# Shaping a nanobody against a YdeI/OmpD-associated protein

The surface our binder covers is a mostly helical patch, formed by two stretches that lie apart in sequence. It belongs to a Bacillales protein annotated as bacteriocin-protection, YdeI or OmpD-associated, of which we may have just one domain. The binder is a 117-residue nanobody.

Target sequence: MKFSRMVKLDDIYIIVGLKQQTVRKKSTASSQRVKDYIDDIPKIEEDLADVPKELAFYQSLTSGYKKDWARYVYSAKQEATREKRRQEMKEILSLGFKTKELYRQGK

Starting nanobody: QVQLQESGGGLVQAGGSLRLSCAASGSTFSLNIMGWYRQAPGKQRELVAVIANDATVYADSVKGRFTISRDNAKNTVYLQMDSLRPEDTAVYYCNASKFAFRGEEYWGQGTQVTVSS

In silico complex, binder last:
């Protein structure tokens, strides 16, 4: 019984040498090719529970902007970085900017 | 410059309903966030409800009983309060913000709501 995880997405036959490709493919193949962070949107809403005006503004954003914020916070691996990004997000939302990029442009 | 005027408060029996209104006047363009807060005697002011565009946020204590809505043509926000309880007794304040103009936050003078048992 050999687990030849026949990698089927792109080109899948890289079995054992796929250990490194499997790590790459695990990041792409075990889920979507590009994580869109939609499942992290509820976590953002929980993070904003103590700032209800910012929460309401966040909830009024398009799905794309909501996902961009979720990506910004939850793509970070370390909790210290996530917390720093949460505070930055709260500040930027409190100023009425839909994105960090718009905030940096002064819009 | 922006003025907020609340109305609709009063005395009501438990289980009853009231509808609060808050009309905004003056330079009201870009009022992005409107809402209702309340303060009972001896307590800190607390959020009741906030509306931004079509998104709404409610305090847990009022979910299912209170409904915030907004009429943009009249620059007016409403709070429909149903199934009122004595613990809803408080001064209710209208609040409005222009997010794009940092720190421009406006408060009404408040309207008393008293719910008798």
């Amino acid at each position: 019984m050999k687990f030849s995880r026949m990698v089927k997405l792109d080109d899948i036959y890289i079995i054992v040498g796929l250990k490194q490709q499997t790590v790459r493919k695990k990041s792409t193949a075990s889920s979507q090719r590009v994580k869109d962070y939609i499942d992290d949107i509820p976590k953002i809403e929980e993070d904003l529970a103590d700032v209800p005006k910012e929460l309401a503004f966040y909830q009024s954003l398009t799905s794309g902007y909501k996902k961009d914020w979720a990506r910004y916070v939850y793509s970070a691996k370390q909790e210290a970085t996530r917390e720093k990004r949460r505070q930055e997000m709260k500040e930027i939302l409190s100023l009425g900017f839909k994105t960090k990029e718009l905030y940096r442009q002064g819009k | 410059q922006v003025q907020l005027q609340e109305s609709g408060g009063g005395l009501v029996q438990a289980g009853g309903s009231l509808r609060l209104s808050c009309a905004a006047s003056g330079s009201t363009f870009s009022l992005n966030i409107m809402g209702w807060y309340r303060q009972a005697p001896g307590k800190q002011r607390e959020l009741v409800a906030v509306i931004a565009n079509d998104a709404t946020v409610y305090a847990d204590s009022v979910k299912g009983r209170f409904t915030i809505s907004r009429d943009n043509a009249k620059n007016t926000v409403y709070l429909q309060m149903d199934s009122l309880r004595p613990e809803d007794t408080a001064v209710y304040y209208c609040n409005a913000s222009k997010f794009a103009f940092r720190g421009e936050e406006y408060w009404g003078q408040g309207t008393q709501v008293t719910v008798s048992s």

Every structure and outcome here is a computer prediction, and none is measured. Numbering runs sequentially along each chain, without an antibody scheme, and mutations are always in the binder. Each variant is built on the current lead, initially the starting nanobody, and its mutations are kept only if it becomes the new lead.

## Threonine 56 to leucine, asparagine 95 to tryptophan

Problem: Is the variant with threonine 56 to leucine and asparagine 95 to tryptophan predicted to be the better binder?

Solution: No, it is predicted to be worse. Both CDR2 and CDR3 become more hydrophobic, but neither this variant nor the start docks convincingly, so contacts cannot tell us why.

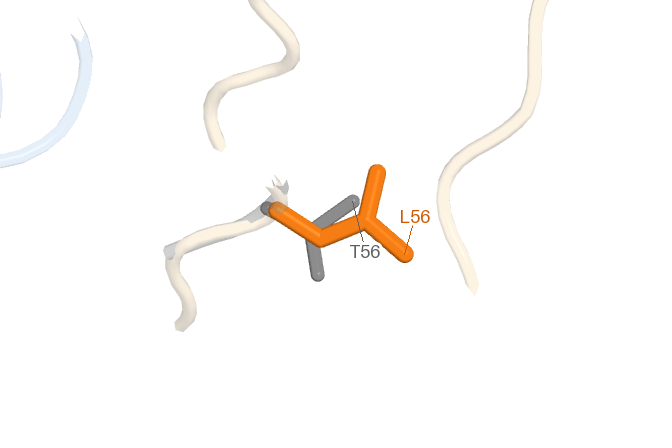
Threonine 56 to leucine, with no target residue near enough to draw; close-ups show old side chains gray, new ones orange and target residues blue. Throughout, dashed lines are the polar contacts of just the one model drawn; the text follows the consensus of the predictions, so the two can differ.

## Phenylalanine 99 to alanine, alanine 100 to proline

Problem: Could phenylalanine 99 to alanine with alanine 100 to proline boost affinity?

Solution: Yes, it likely boosts binding, and this becomes the current lead. A credible pose appears, with Pro100 against target Leu95 and Ala99 grazing target Leu95 and Gly96. Proline may stiffen CDR3, or losing the aromatic ring may make room; we cannot separate the two.

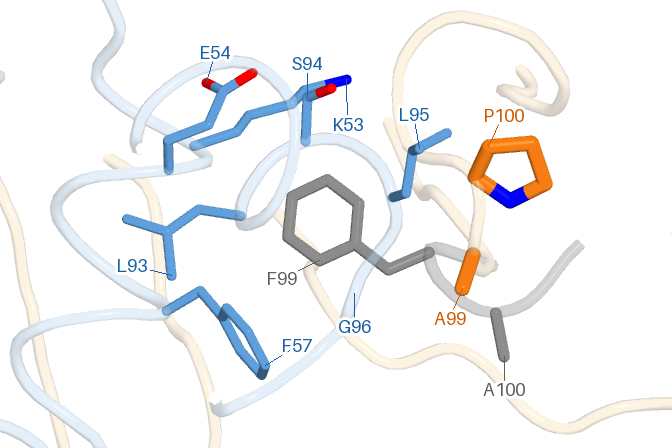
Phenylalanine 99 to alanine and alanine 100 to proline, near target Ser94, Leu95 and Gly96.

## Isoleucine 33 to leucine

Problem: Does isoleucine 33 to leucine leave binding unchanged?

Solution: No, predicted binding goes down. Either CDR1 side chain rests on target Lys53, but the pose shifts and binder Ser97 loses its hydrogen bond to that lysine. Branching seems to matter even at equal size.

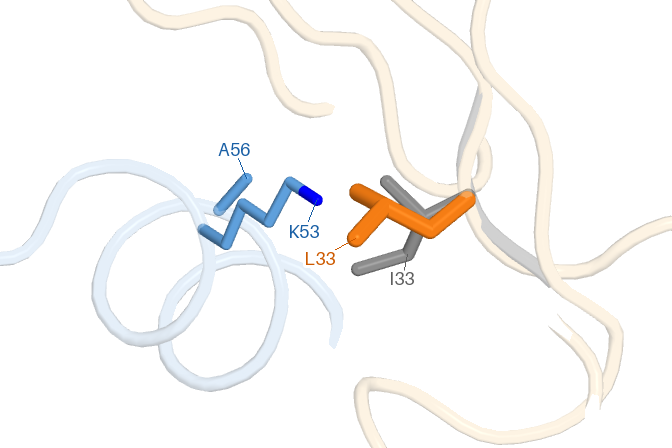
Isoleucine 33 to leucine, beside target Lys53 and Ala56.

## Serine 97 to asparagine

Problem: Would you expect serine 97 to asparagine to make a better or a worse binder?

Solution: A better binder, by prediction, and our new lead. In CDR3, Asn97 keeps serine's hydrogen bond to target Lys53 and also packs against it. The larger amide plausibly adds contact without sacrificing polarity.

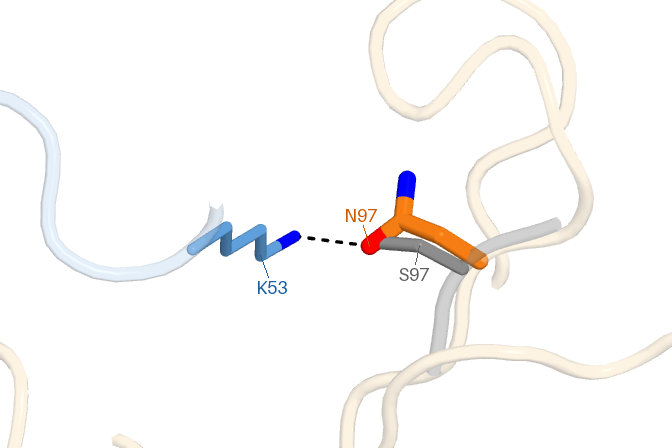
Serine 97 to asparagine, beside target Lys53.

## Alanine 55 to methionine, alanine 99 to proline

Problem: Does alanine 55 to methionine with alanine 99 to proline improve binding, or is it a liability?

Solution: It is a predicted liability. In CDR2, Ala55 sits on target Gln59 and Ser60, whereas Met55 meets target Phe57 and Gly96 through Lys98 in a different pose. Pro99 presses on target Leu95, which alanine only brushes. New contacts need not mean a better fit.

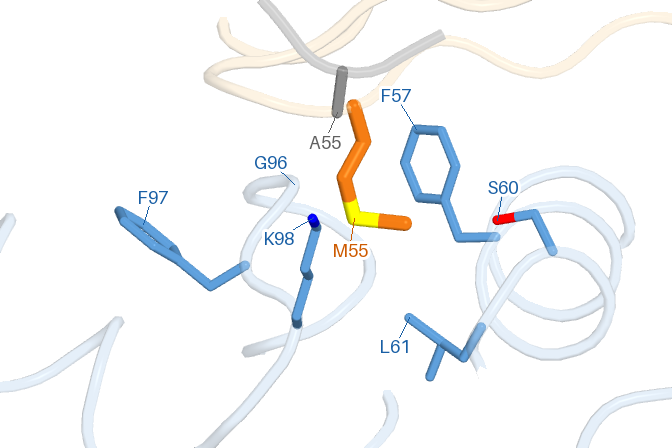
Alanine 55 to methionine, near target Phe57, Gly96, Phe97 and Lys98.

## Valine 57 to isoleucine, phenylalanine 101 to tyrosine

Problem: Is valine 57 to isoleucine with phenylalanine 101 to tyrosine predicted to bind better?

Solution: No, far worse, with no reliable pose. In the lead, CDR2's Val57 touches target Pro52, Leu55 and Ala56. CDR3's Phe101 lies on target Phe57, Ser94 and Gly96, and its backbone hydrogen-bonds to that of Ser94. Either site may be too snug for an extra methyl or hydroxyl.

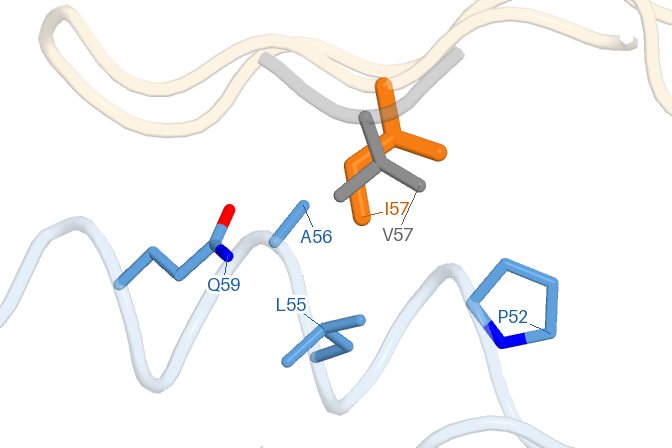
Valine 57 to isoleucine, near target Pro52, Leu55 and Ala56.

## Valine 50 to tyrosine, alanine 55 to threonine

Problem: Could valine 50 to tyrosine with alanine 55 to threonine strengthen binding?

Solution: No, it likely weakens binding greatly. The lead's CDR2 sets Val50 on target Lys53 and Ala55 on target Gln59 and Ser60. With both enlarged, no dependable pose remains, perhaps through crowding.

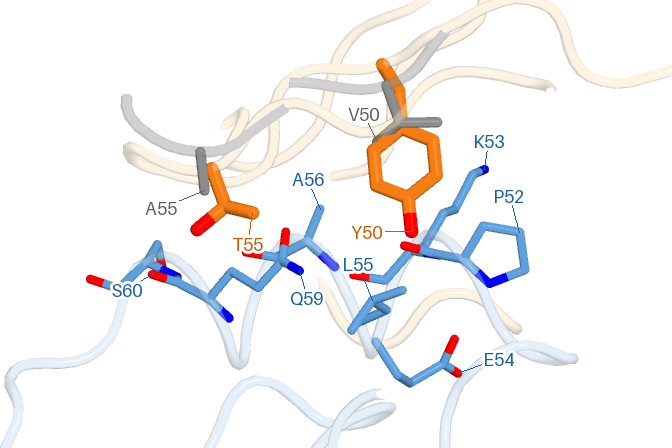
Valine 50 to tyrosine and alanine 55 to threonine, overlaid on the lead's pose near target Lys53, Gln59 and Ser60.

## Valine 50 to methionine

Problem: Does valine 50 to methionine leave binding unchanged?

Solution: No, predicted binding falls sharply. This mutation alone leaves the docking uncertain. The space beside target Lys53 apparently suits a compact, branched side chain better than a long, flexible one.

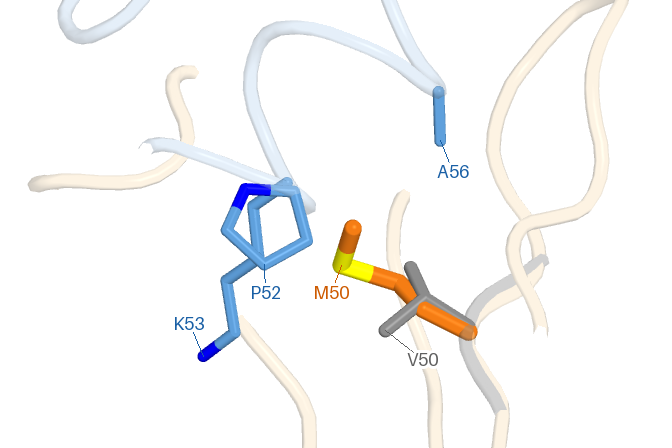
Valine 50 to methionine, overlaid on the lead's pose near target Pro52, Lys53 and Ala56.

## Alanine 52 to aspartate, asparagine 97 to proline

Problem: Do alanine 52 to aspartate and asparagine 97 to proline make a better or a worse binder?

Solution: A far worse one in the model, without a trustworthy pose. Aspartate brings charge to where CDR2's Ala52 touches nonpolar target Ala56, and proline cannot reproduce Asn97's hydrogen bond to target Lys53. Either could be responsible.

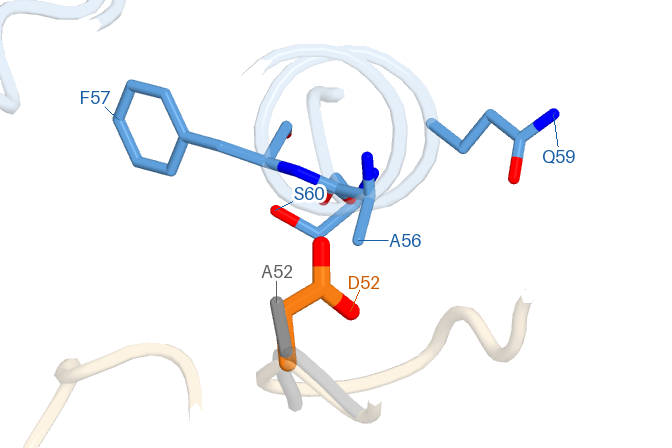
Alanine 52 to aspartate, overlaid on the lead's pose near target Ala56, Phe57 and Ser60.

## Asparagine 53 to phenylalanine, proline 100 to leucine

Problem: Is asparagine 53 to phenylalanine with proline 100 to leucine an improvement or a liability?

Solution: A severe predicted liability. The lead has CDR2's Asn53 against target Ser60 and Pro100 against target Leu95; the variant finds no clear placement. The ring may be too bulky, or CDR3 may miss proline's rigidity.

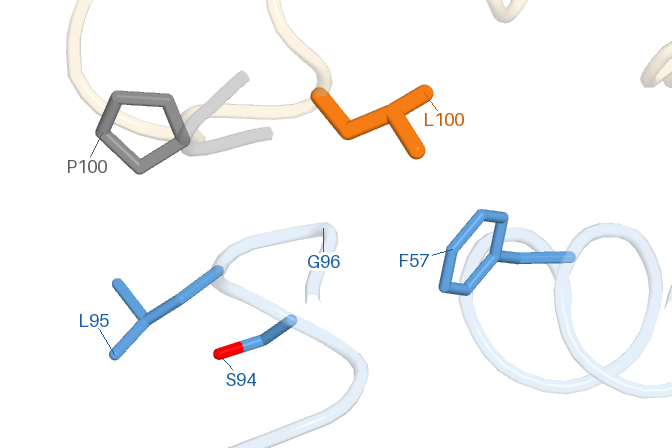
Proline 100 to leucine, overlaid on the lead's pose near target Ser94, Leu95 and Gly96.

## Asparagine 95 to tyrosine, glutamate 105 to tryptophan

Problem: Is asparagine 95 to tyrosine with glutamate 105 to tryptophan predicted to be the better binder?

Solution: No, it is much worse, and the pose becomes unreliable. In the lead's CDR3, Asn95 hydrogen-bonds to target Lys53 and Glu105 forms a salt bridge with it. Two aromatics probably serve that positive charge poorly.

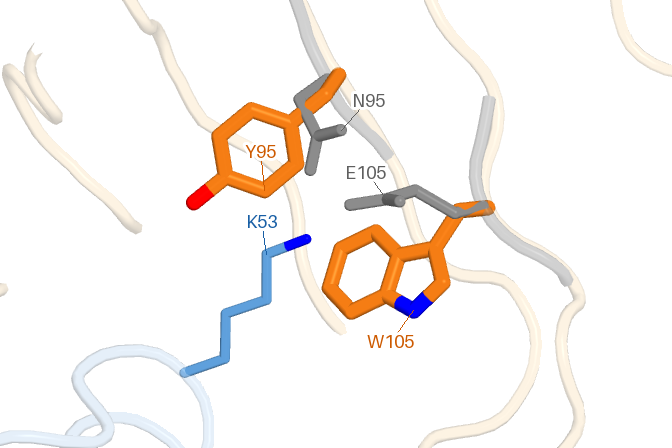
Asparagine 95 to tyrosine and glutamate 105 to tryptophan, overlaid on the lead's pose beside target Lys53.

## Valine 50 to isoleucine, alanine 52 to valine

Problem: Could valine 50 to isoleucine with alanine 52 to valine boost affinity?

Solution: Yes, it likely does, and this becomes the lead. Position 50 extends from target Lys53 to Pro52 and Ala56, and position 52 from target Ala56 to Phe57 and Ser60. Binder Phe101 gains contact with target Lys53 as framework Tyr37 loses it. Together, these modest enlargements appear to fill space along the helix.

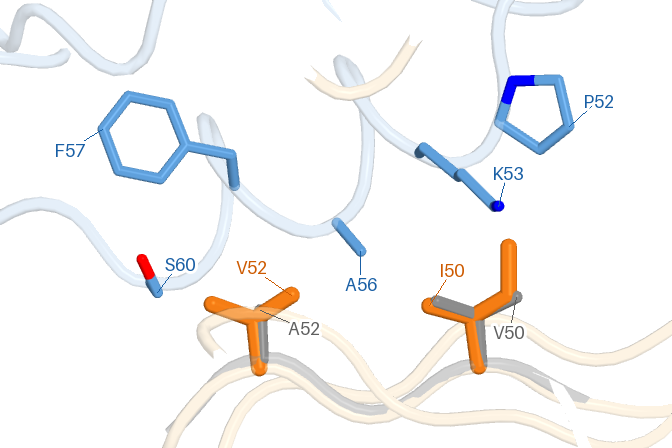
Valine 50 to isoleucine and alanine 52 to valine, against target Pro52, Lys53, Ala56, Phe57 and Ser60.

## Isoleucine 33 to glutamate, alanine 59 to valine

Problem: Do isoleucine 33 to glutamate and alanine 59 to valine leave binding unchanged?

Solution: No, predicted binding drops steeply, and no convincing pose survives. Glutamate sounds attractive near target Lys53, but Ile33 probably provides nonpolar packing there. CDR2's Ala59 has no consistent target contact, though its mutation could still contribute.

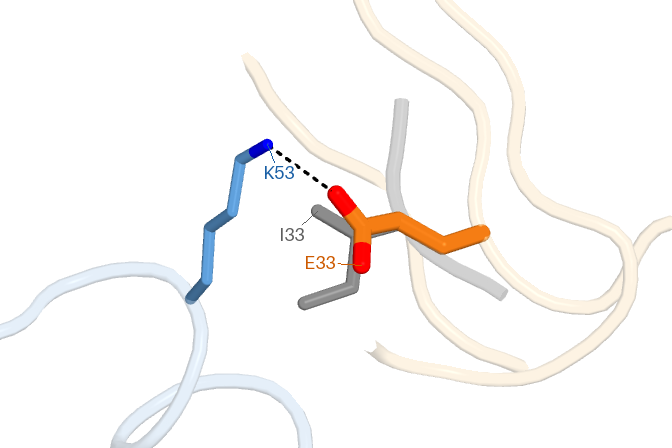
Isoleucine 33 to glutamate, beside target Lys53.

## Threonine 56 to tyrosine

Problem: Does threonine 56 to tyrosine give a better or a worse binder?

Solution: A far worse binder, the model predicts. CDR2's Thr56 only skims target Gln59, while Tyr56 skims target Ile15, Val16 and Gly17. That suggests a changed placement, though such faint contacts explain little.

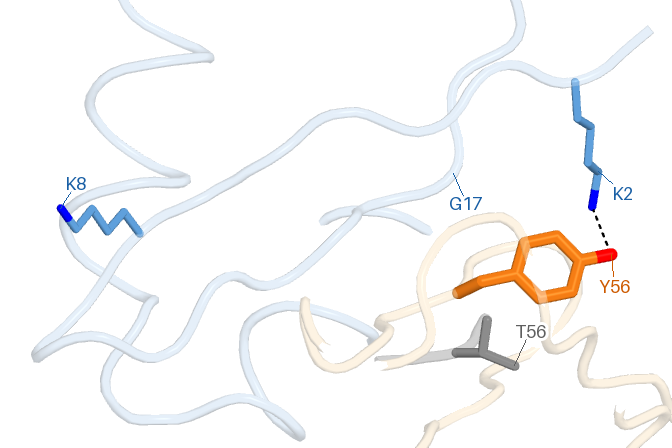
Threonine 56 to tyrosine, with target Lys2, Lys8 and Gly17.

## Isoleucine 50 to valine, asparagine 53 to serine

Problem: Does isoleucine 50 to valine with asparagine 53 to serine help binding or hinder it?

Solution: It is predicted to hinder it. Val50 keeps target Pro52 and Lys53 but loses Ala56, although binder Tyr37 regains target Lys53. Position 53 just brushes target Ser60 either way, so the missing methyl at 50 is the likelier cause.

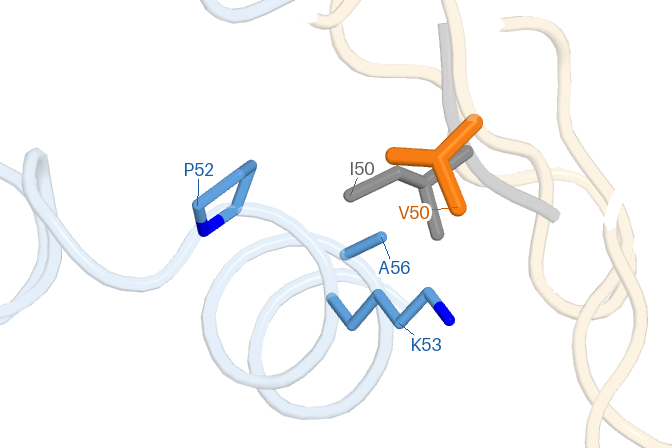
Isoleucine 50 to valine, near target Pro52, Lys53 and Ala56.

## Asparagine 32 to leucine, glycine 103 to serine

Problem: Is asparagine 32 to leucine with glycine 103 to serine predicted to bind better?

Solution: Yes, far better, and it takes over as lead. In CDR1, Asn32 has no lasting contact, whereas Leu32 packs against target Phe57, a natural hydrophobic partner. CDR3 position 103 stays off the target, but serine could help by restricting the loop.

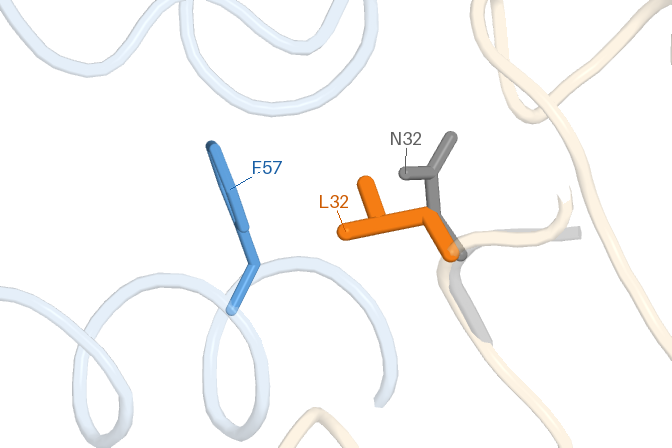
Asparagine 32 to leucine, beside target Phe57.

## Leucine 32 to asparagine, asparagine 97 to glycine

Problem: Could leucine 32 to asparagine with asparagine 97 to glycine strengthen binding?

Solution: No, it likely weakens binding greatly. Position 32 lets go of target Phe57, and position 97 loses its hydrogen bond and packing with target Lys53. The pose shifts, and binder Phe101 leaves target Leu93 and Gly96. Both mutations plausibly contribute.

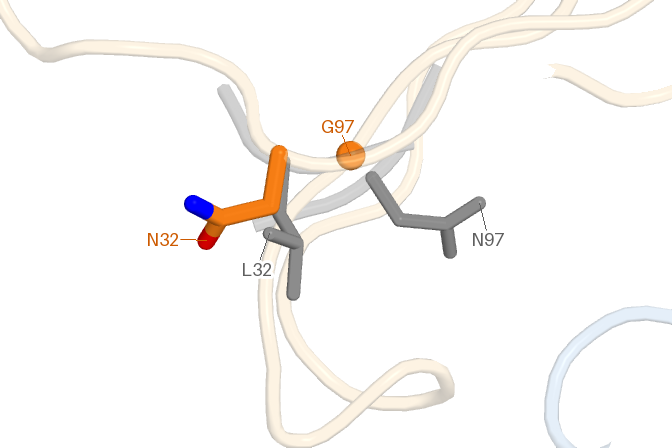
Leucine 32 to asparagine and asparagine 97 to glycine, with no target residue near enough to draw.

## Isoleucine 50 to tyrosine

Problem: Does isoleucine 50 to tyrosine leave binding unchanged?

Solution: No, predicted binding goes far down. Tyr50 still packs on target Lys53 and adds a hydrogen bond to it, but gives up target Pro52 and Ala56, while binder Phe101 loses target Leu93. One hydrogen bond apparently cannot repay the lost fit.

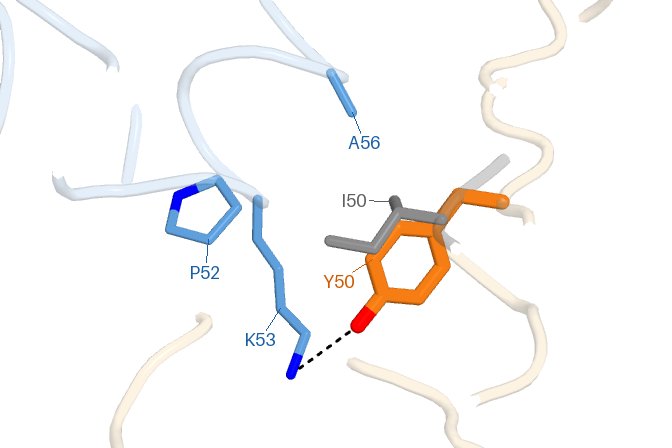
Isoleucine 50 to tyrosine, near target Pro52, Lys53 and Ala56.

## Isoleucine 50 to tryptophan, valine 57 to tyrosine

Problem: Do isoleucine 50 to tryptophan and valine 57 to tyrosine make a better or a worse binder?

Solution: A much worse one, by prediction. Trp50 retains isoleucine's partners. Tyr57 keeps target Ala56, trades Leu55 for Gln59, and hydrogen-bonds to the backbone of Ala56 and Ser60, while binder Ala99 gains target Leu95. However, binder Leu47, Ala55 and Phe101 lose target Pro52, Gln59 and Gly96, respectively. The large rings may prop the surfaces apart.

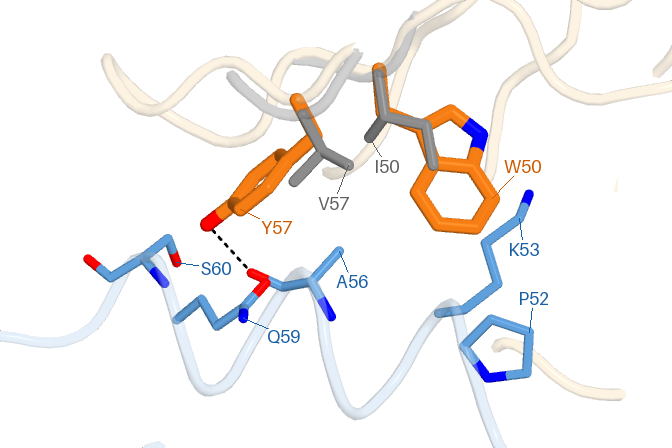
Isoleucine 50 to tryptophan and valine 57 to tyrosine, near target Pro52, Lys53, Ala56, Gln59 and Ser60.

## What this target wants from a binder

The best design carries Leu32, Ile50, Val52, Asn97, Ala99, Pro100 and Ser103. It is predicted to bind far better than the start, with a confidently modelled interface.

Final nanobody: QVQLQESGGGLVQAGGSLRLSCAASGSTFSLLIMGWYRQAPGKQRELVAIIVNDATVYADSVKGRFTISRDNAKNTVYLQMDSLRPEDTAVYYCNANKAPFRSEEYWGQGTQVTVSS

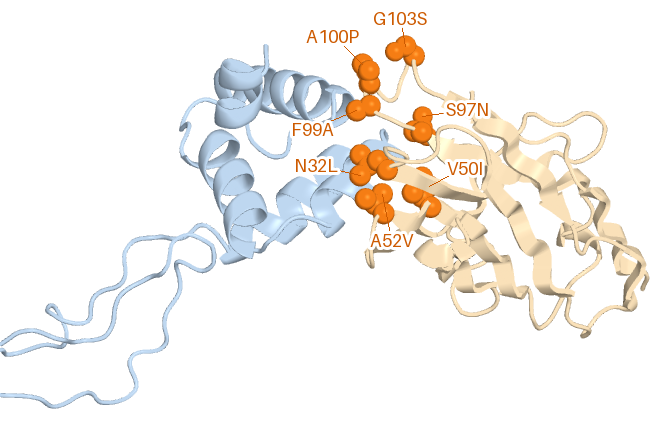
The final complex, with the target pale blue, the binder pale orange and side chains that differ from the start as orange spheres.

The predictions favor surrounding target Lys53 with two kinds of chemistry. Binder Asn95, Asn97 and Glu105 supply hydrogen bonds and a salt bridge, while Ile33, Tyr37, Ile50 and Phe101 pack against it. Next door, binder Arg102 pairs with target Glu54, though no variant tests that bridge.

Along the target helix from Pro52 to Ser60, the model prefers small or medium nonpolar side chains: binder Leu32, Leu47, Ile50, Val52, Ala55 and Val57. At the second stretch, it favors binder Pro100 on target Leu95, and Phe101 spanning both stretches with its backbone bonded to target Ser94.

The predictions argue against methionine or aromatics at binder position 50, tyrosine at 56 and leucine at 33. Less certainly, because the mutations come in pairs, they discourage charge at 33 or 52, extra bulk at 55 or 57, and replacing the polar partners of target Lys53.